Q: The target is a CBS domain-containing protein from Sphingomonadales: MNVKDVMSSDVACLACGDSLRDAAGKMAEVNVGSLPVIEGGKLAGVVTDRDIVVRAVAEGRAPDQAVDCAMTRDVVTVAPDTSVDEANRLMSDHQIRRLYVVEDGAVVGVLSLGDLALDAEAHEAGEALREISKE

The starting design is a 94-residue minibinder: SKPRRLVQAAVRFFASLGNPKLSNAEIARAKAEFMEAYVALLDTEQSNRLLAYLERLDREGATAEDLKEAPERIFAFLGENKKEFLRLVDLADQ

Here is the predicted structure of the unmutated complex.
Amino acid sequence: MNVKDVMSSDVACLACGDSLRDAAGKMAEVNVGSLPVIEGGKLAGVVTDRDIVVRAVAEGRAPDQAVDCAMTRDVVTVAPDTSVDEANRLMSDHQIRRLYVVEDGAVVGVLSLGDLALDAEAHEAGEALREISKE
Amino acid sequence: SKPRRLVQAAVRFFASLGNPKLSNAEIARAKAEFMEAYVALLDTEQSNRLLAYLERLDREGATAEDLKEAPERIFAFLGENKKEFLRLVDLADQ
Repeated sequence: MNVKDVMSSDVACLACGDSLRDAAGKMAEVNVGSLPVIEGGKLAGVVTDRDIVVRAVAEGRAPDQAVDCAMTRDVVTVAPDTSVDEANRLMSDHQIRRLYVVEDGAVVGVLSLGDLALDAEAHEAGEALREISKE
Repeated sequence: SKPRRLVQAAVRFFASLGNPKLSNAEIARAKAEFMEAYVALLDTEQSNRLLAYLERLDREGATAEDLKEAPERIFAFLGENKKEFLRLVDLADQ
């Protein structure tokens, strides 16, 4: 089972010129703590609510400043053909709750821990039925 | 947890600064939610320092209404007490 089989393809994104206020508003609107930042159709970075607090609020930045002042550029991602098992390992190892799926530099999906847990249970049930029917 | 609520409330209050899409009531709510989360994490000394700061601004000629509706003063206090504030934020990762 590959990442593309379980990912959400409806990914809320920011542009590098978007403000910190825009980032915070989008996070609240879609109820997430992180968003990818896109530049020229490609993933440029990720911003989290903690990044905004540490890198903007505590530093006295204005909320109309561009989001790129607070984002992280070195982002752990996976490809659509990456296995779900590898994606789970990466999320665990890097303590990531949302893992972005990238193809040719563009964000094509996102995985959350909740989504993987539900699909893993459905997959395990299907495997159990196949084992029972084998004879 | 209290530290994770602090991060979310801080971001929402921060985003409310100068936001023409928000009513005065919505901005006041964002402020109140942040202050509740923040004060809940402070010890007595830290709480007293915050109160002294706000009382000093009121004495220095800012009206009480200006202080209540000028959230920039709260963020200035956080910057002046940055190490303390960031320590509370770091608890959100635990």

Where do they meet?

A: The site is mostly helical, around target residues Leu20 to Ala24 and Asp49 to Pro63. The binder's first helix brings Arg4, Val11 and Phe14 to it, its fifth brings Phe75, and its sixth adds hydrophobic contacts and salt bridges. All structures and outcomes here are predictions, so experiments might disagree.

Q: Do F14W and V89F together give stronger binding than the starting design?

A: No, predicted binding is far weaker. Binder Phe14 normally sits in a pocket lined by target Leu20, Ile52, Ala56, Val57 and the Arg61 to Pro63 loop, while binder Val89 meets target Val53. The mutant cannot be placed reliably. Crowding is plausible, but either larger ring could be responsible.

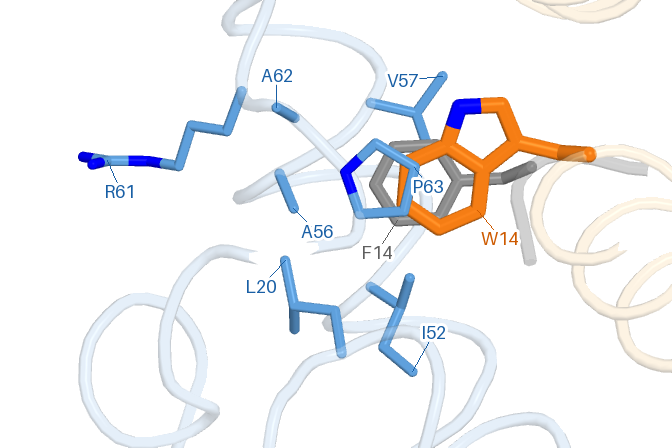
F14W among target Leu20, Ile52, Val57 and Pro63, with the old side chain gray, the new one orange and target residues blue. The close-ups each come from a single predicted structure, whose polar contacts are dashed; the text goes by what most predictions agree on, which may be fewer bonds.

Q: Does F14D strengthen or weaken the complex?

A: It weakens the modelled complex greatly, leaving no dependable binding arrangement. Aspartate probably fills too little of the ring's pocket, and burying its charge among hydrophobic side chains is costly.

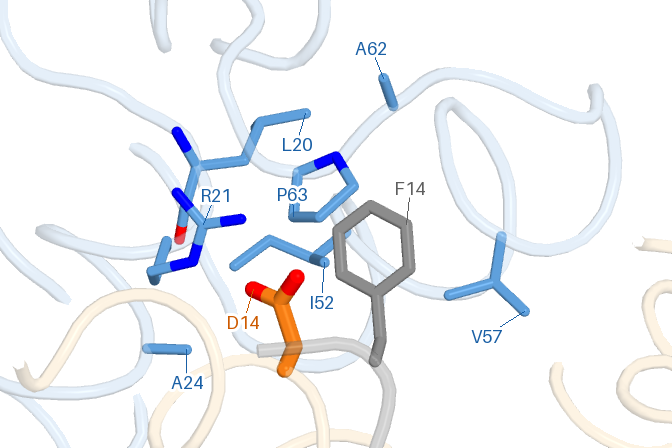
F14D laid onto the earlier design's pose, near target Leu20, Ile52, Val57 and Pro63.

Q: Is A70G with G79R likely to harm binding?

A: No, it is predicted to help, and both mutations carry forward. Binder position 70, in a loop, makes no lasting target contact. In the fifth helix, Gly79 only grazes target Ala58, whereas Arg79 lies against target Ala58 and Gly60. That reach may outweigh the contacts lost from binder Leu17 to target Pro63 and binder Phe85 to target Ala58, though neither mutation is tested alone.

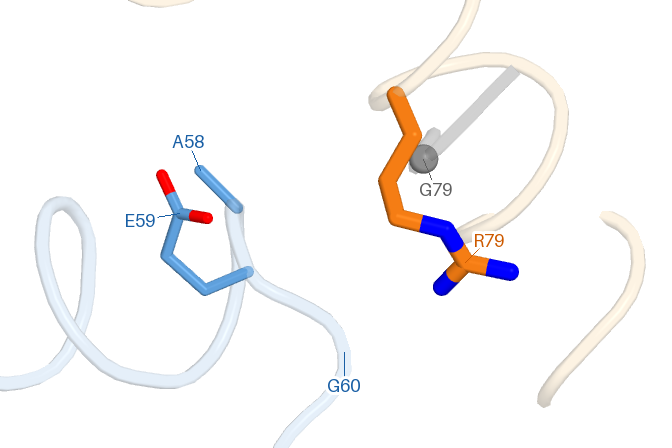
G79R beside target Ala58, Glu59 and Gly60.

Q: Does A64K bind more strongly than this best design so far?

A: No, computed binding is about equal, so it is not kept. Neither alanine nor lysine engages the target from this spot in the fourth helix.

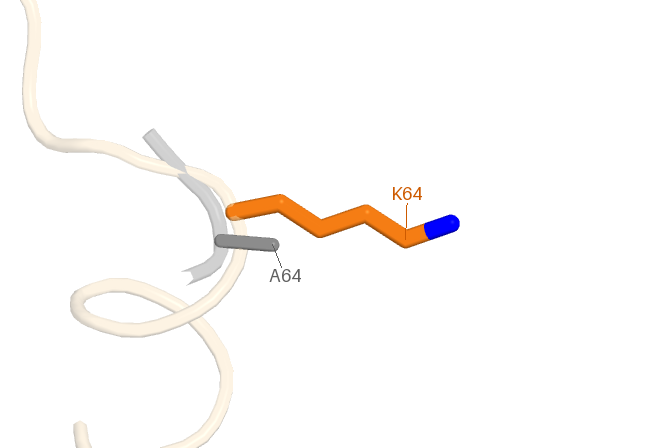
A64K, with no target residue close enough to draw.

Q: Does K82R tighten or loosen the complex?

A: Neither, by prediction, so Lys82 stays in the binder's sixth helix. Arginine gives up contact with target Ala58 but preserves the salt bridge to target Glu59, suggesting that either positive side chain serves.

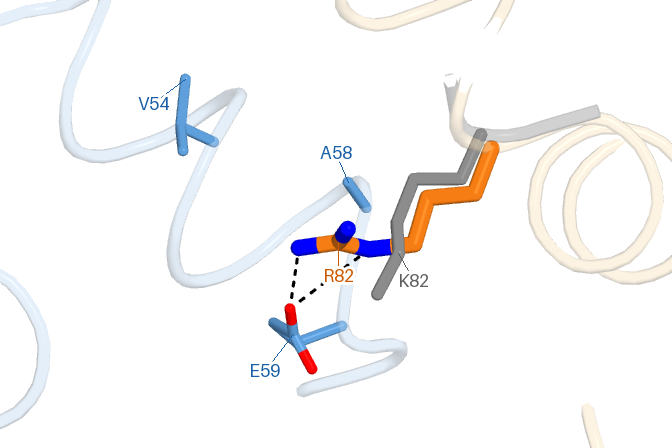
K82R near target Val54, Ala58 and Glu59.

Q: Are F14Y and E55K likely to be harmful?

A: No, the pair is expected to be neutral and is not kept. Binder Tyr14 occupies the pocket and hydrogen bonds to the backbone of target Arg61 and Ala62. Other contacts appear, but binder Ala15 and Asn19 let go of target Arg21, so gains and losses may cancel. Position 55, in the binder's third helix, stays off the interface.

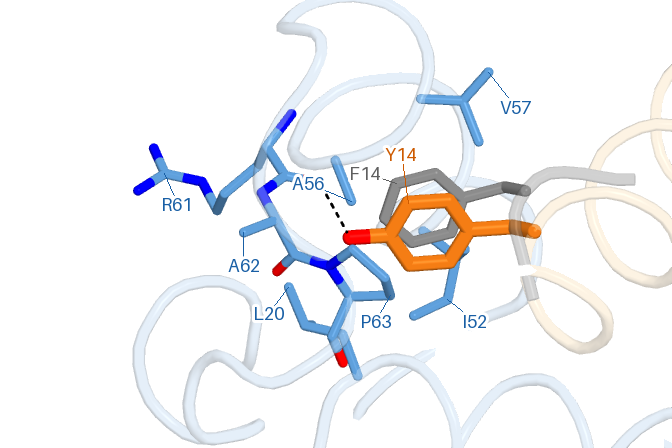
F14Y with target Leu20, Ile52, Arg61 and Ala62.

Q: Does D66E bring stronger binding than the best design so far?

A: Yes, stronger binding is predicted, and it joins A70G and G79R. Neither acidic residue holds the target from this position in the fourth helix, so contacts do not explain the gain.

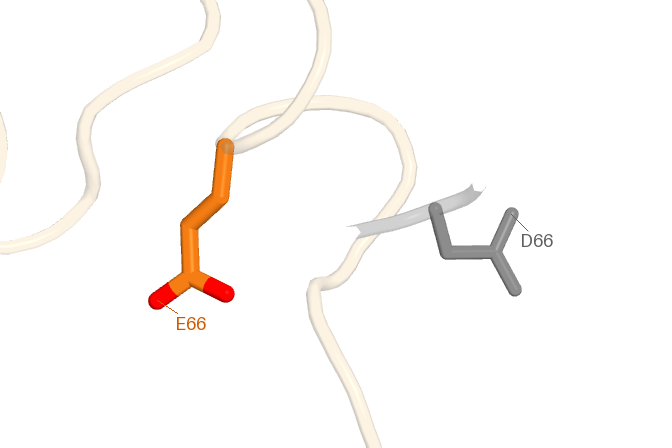
D66E, with the old binder laid onto the new pose and no target residue near enough to draw.

Q: Does L86F strengthen or weaken the complex?

A: It weakens it in the prediction. Leu86, in the binder's sixth helix, rests against target Val54. Phenylalanine also reaches target Ala58, but binder Lys82 loses its own contact there. The ring may be displacing a neighbor.

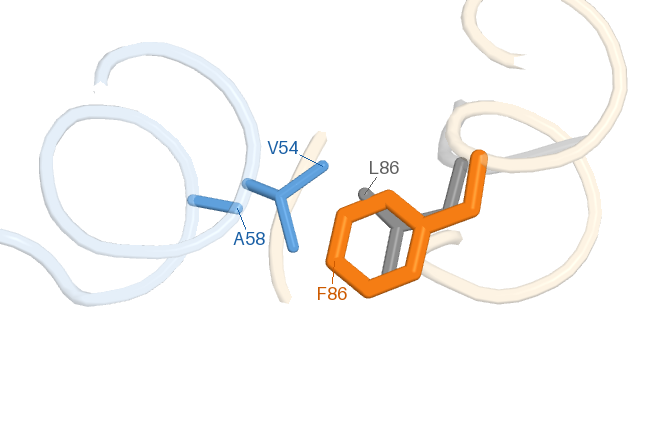
L86F beside target Val54 and Ala58.

Q: Is F14Y alone likely to hurt?

A: Yes, predicted binding falls below the best design so far. Tyrosine again bonds to the target's loop backbone, while binder Ala15 shifts its contact to target Ala24 and loses its backbone hydrogen bond to target Arg21. Accommodating the hydroxyl may cost more than it returns. The earlier neutral mutant has E55K and lacks D66E, so the cause of the difference is unclear.

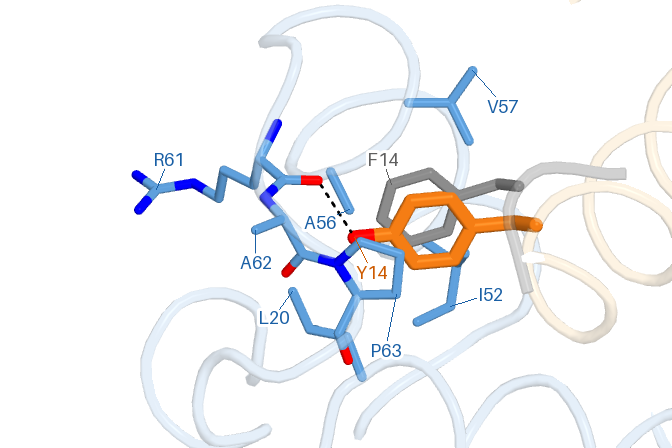
F14Y among target Val57, Arg61, Ala62 and Pro63.

Q: Do R4K and D90W improve binding?

A: No, computed binding weakens. Salt bridges vanish from binder Arg4 to target Asp49 and from binder Asp90 to target Arg50. The shorter lysine finds no stable partner, and the uncharged tryptophan only brushes that arginine. Either loss could matter.

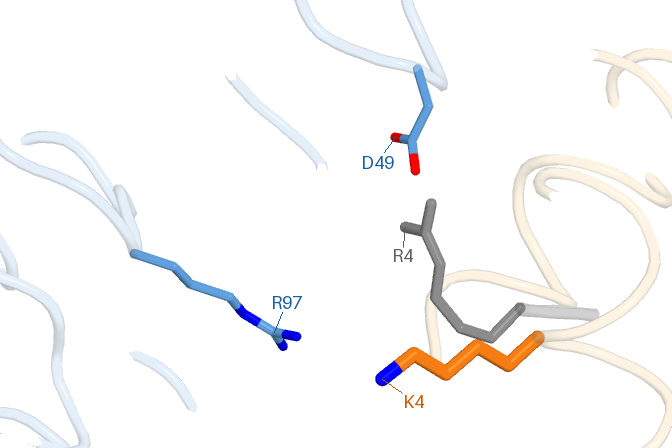
R4K with target Asp49 and Arg97.

Q: Does A92W make the complex stronger or weaker?

A: Much weaker, by prediction. Ala92, in the binder's sixth helix, just reaches target Arg97. Tryptophan makes no lasting contact, and binder Arg79 leaves target Ala58 and Glu59, both of which it meets in the best design so far. The bulk may shift the binder, though contacts hardly explain so large a drop.

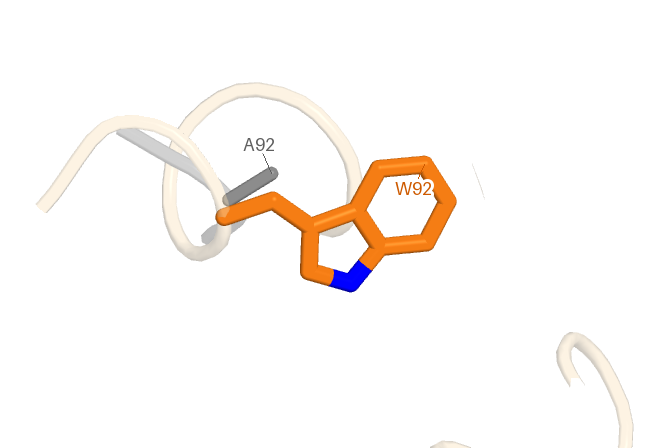
A92W, with no target residue within drawing range.

Q: Is V11W with V89I likely to damage binding?

A: Yes, severe harm is predicted, with no trustworthy placement on the target. Binder Val11 normally nestles among target Ala24, Asp49 and Ile52, where tryptophan probably cannot fit. The binder's new Ile89 might also contribute.

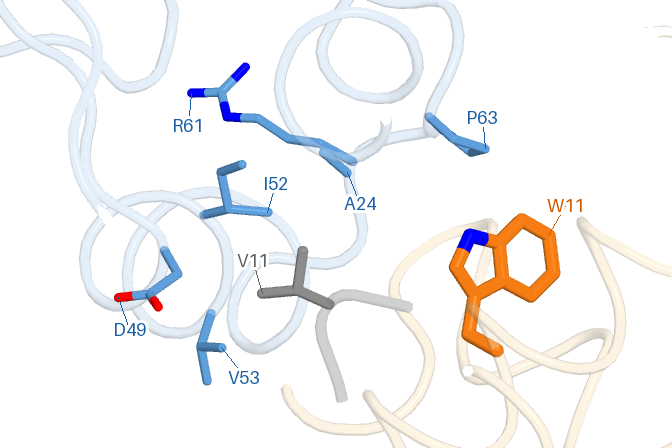
V11W laid onto the earlier design's pose, near target Ala24, Asp49, Ile52 and Val53.

Q: Does F75A bind more tightly than the best design so far?

A: No, modelled binding weakens. Binder Phe75 leans on target Val57, whereas alanine only skims that stretch. Binder Arg79 also loses its hold on target Ala58 through Gly60, so the ring may help seat the fifth helix.

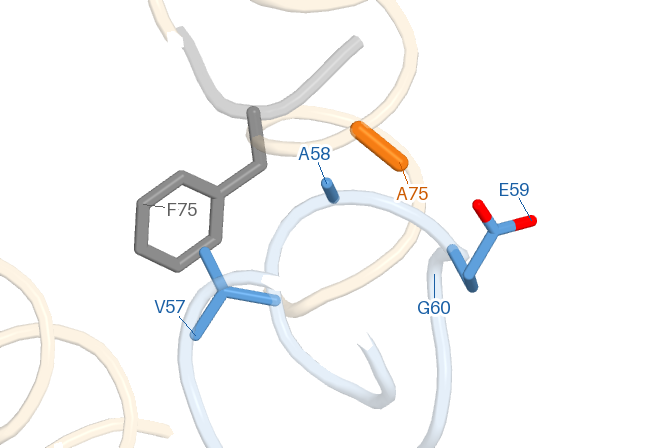
F75A facing target Val57, Ala58, Glu59 and Gly60.

Q: Do L17M and V89A strengthen or weaken the complex?

A: They are predicted to weaken it. Binder loop residue 17 keeps its backbone hydrogen bond to target Arg21, but binder Ala89 scarcely reaches target Val53. Binder Phe85 and Leu86 gain contacts while Arg79 loses some. Reduced hydrophobic cover of target Val53 is a possible cause, though the mutations are not separated.

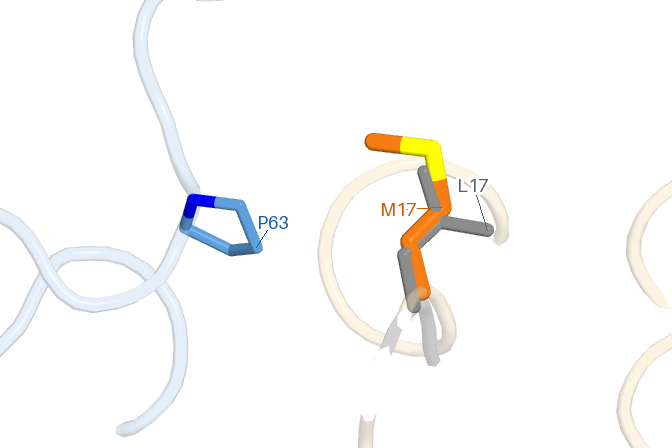
L17M near target Pro63.

Q: Is V7I with F14Y likely to be harmful?

A: Yes, weaker binding is expected. In the binder's first helix, Ile7 meets target Asp49 just as valine does. Binder Tyr14 forms its hydrogen bonds to the target loop, and the bond from binder Ala15 to target Arg21 disappears again. This resembles F14Y alone, with no sign of rescue by isoleucine.

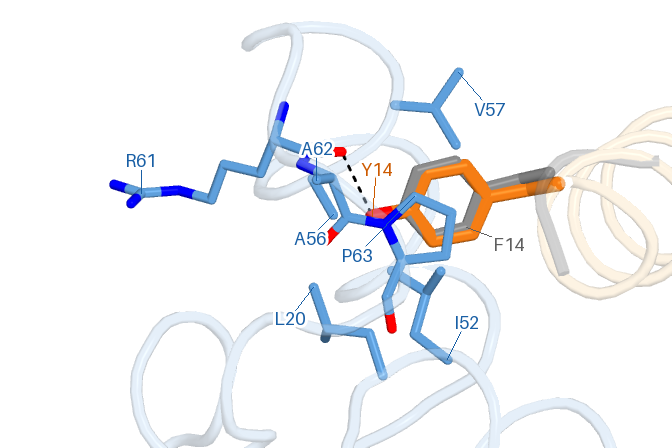
F14Y surrounded by target Leu20, Ile52, Arg61 and Ala62.

Q: Does A10S bring about stronger binding?

A: No, predicted binding roughly matches the best design so far, which stays unchanged. Ala10, in the binder's first helix, grazes target Val53, and serine also brushes target Val57. Binder Leu86 picks up target Ala58. Such a marginal position seems to tolerate a small polar group.

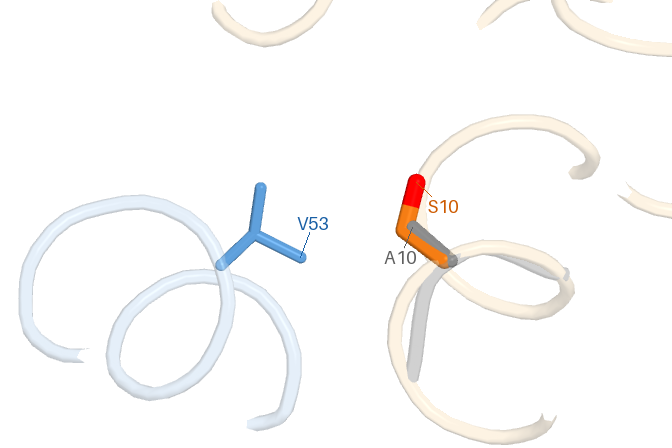
A10S beside target Val53.

Q: Do V11E and R79E tighten or loosen the complex?

A: They loosen the computed complex drastically, and no reliable arrangement emerges. Binder Glu11 would bring negative charge to a partly hydrophobic spot beside target Asp49, and binder Glu79 would sit near target Glu59. Repulsion is plausible at either place.

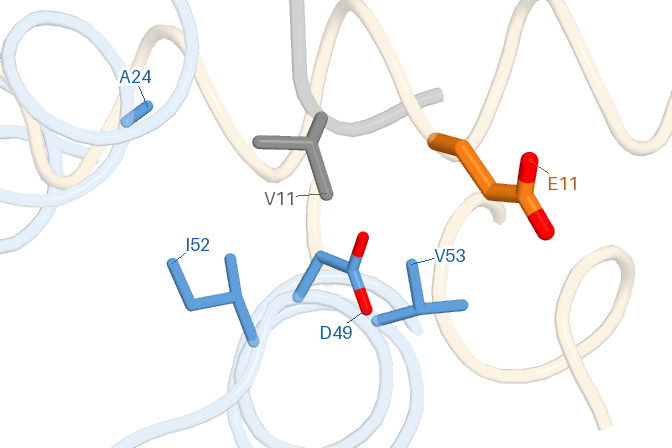
V11E laid onto the earlier design's pose, among target Ala24, Asp49, Ile52 and Val53.

Q: Is R4L likely to hurt binding?

A: Yes, the predicted loss is large. Leucine cannot replace the salt bridge from binder Arg4 to target Asp49, and the bridge from binder Asp93 to target Arg50 goes too. These pairings apparently outweigh any repulsion between binder Arg4 and nearby target Arg97.

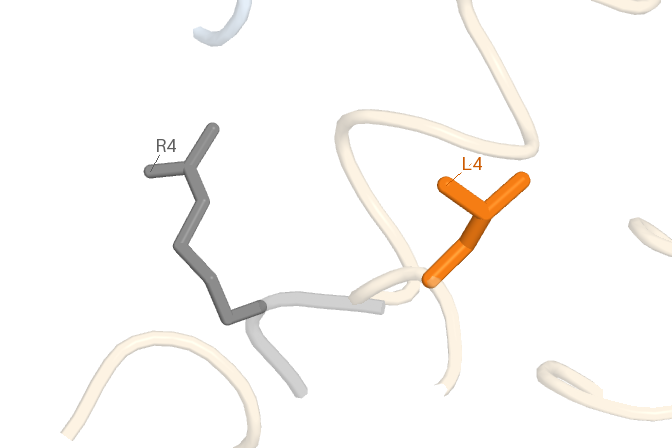
R4L, with the old binder laid onto the new pose and no target residue close enough to show.

Q: Do K31F and T63S improve on the best design so far?

A: No, modelled binding weakens. Binder positions 31, in the second helix, and 63, in a loop, stay off the interface. Yet binder Arg79 loses target Ala58 through Gly60, while binder Phe75 gains target Gly60. The effect seems indirect and cannot be assigned to either mutation.

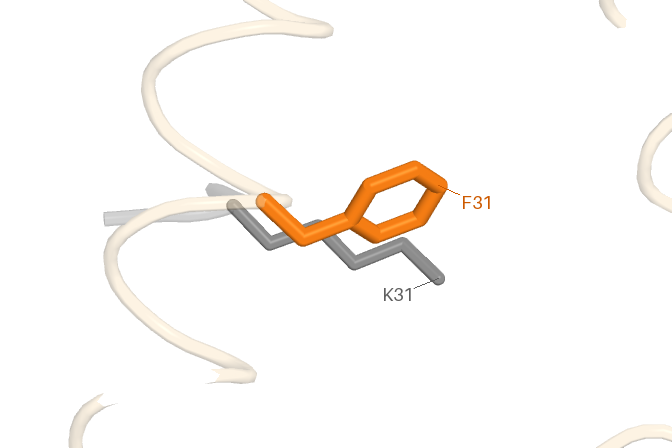
K31F, with no target residue near enough to show.

Q: Which design is best overall?

A: The one carrying A70G, G79R and D66E, which has a confidently modelled interface and is predicted to bind better than the start. Its sequence is: SKPRRLVQAAVRFFASLGNPKLSNAEIARAKAEFMEAYVALLDTEQSNRLLAYLERLDREGATAEELKEGPERIFAFLRENKKEFLRLVDLADQ

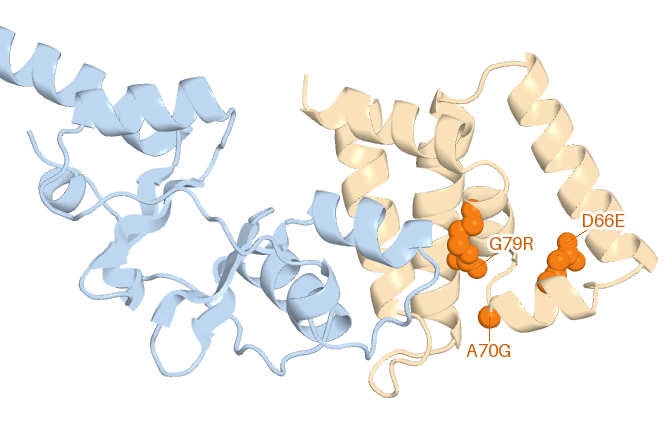
The whole final complex, with the target pale blue, the binder pale orange and side chains that differ from the start as orange spheres.

Q: What does this target want from a binder?

A: The predictions favor a closely fitted hydrophobic center: binder Phe14 in the pocket between target Leu20, Ile52 and Pro63, a compact binder Val11 beside it, and binder Phe75 on target Val57. Moderately sized binder Leu86 and Val89 appear to suit target Val54 and Val53, although position 89 changes only alongside other mutations.

Around that center, they favor complementary charges: binder Arg4 for target Asp49, binder Asp90 and Asp93 for target Arg50, and lysine or arginine at binder position 82 for target Glu59. Binder Arg79 along target Ala58 to Gly60 accompanies an improvement, and several weaker mutants lose those contacts.

They argue against acidic residues in the hydrophobic center, bulkier rings at binder positions 86 and 92 and probably 11 and 14, and removing the charge at position 4 or the ring at 75. Added hydrogen bonds, as with binder Tyr14, bring no predicted gain here when existing ones are lost.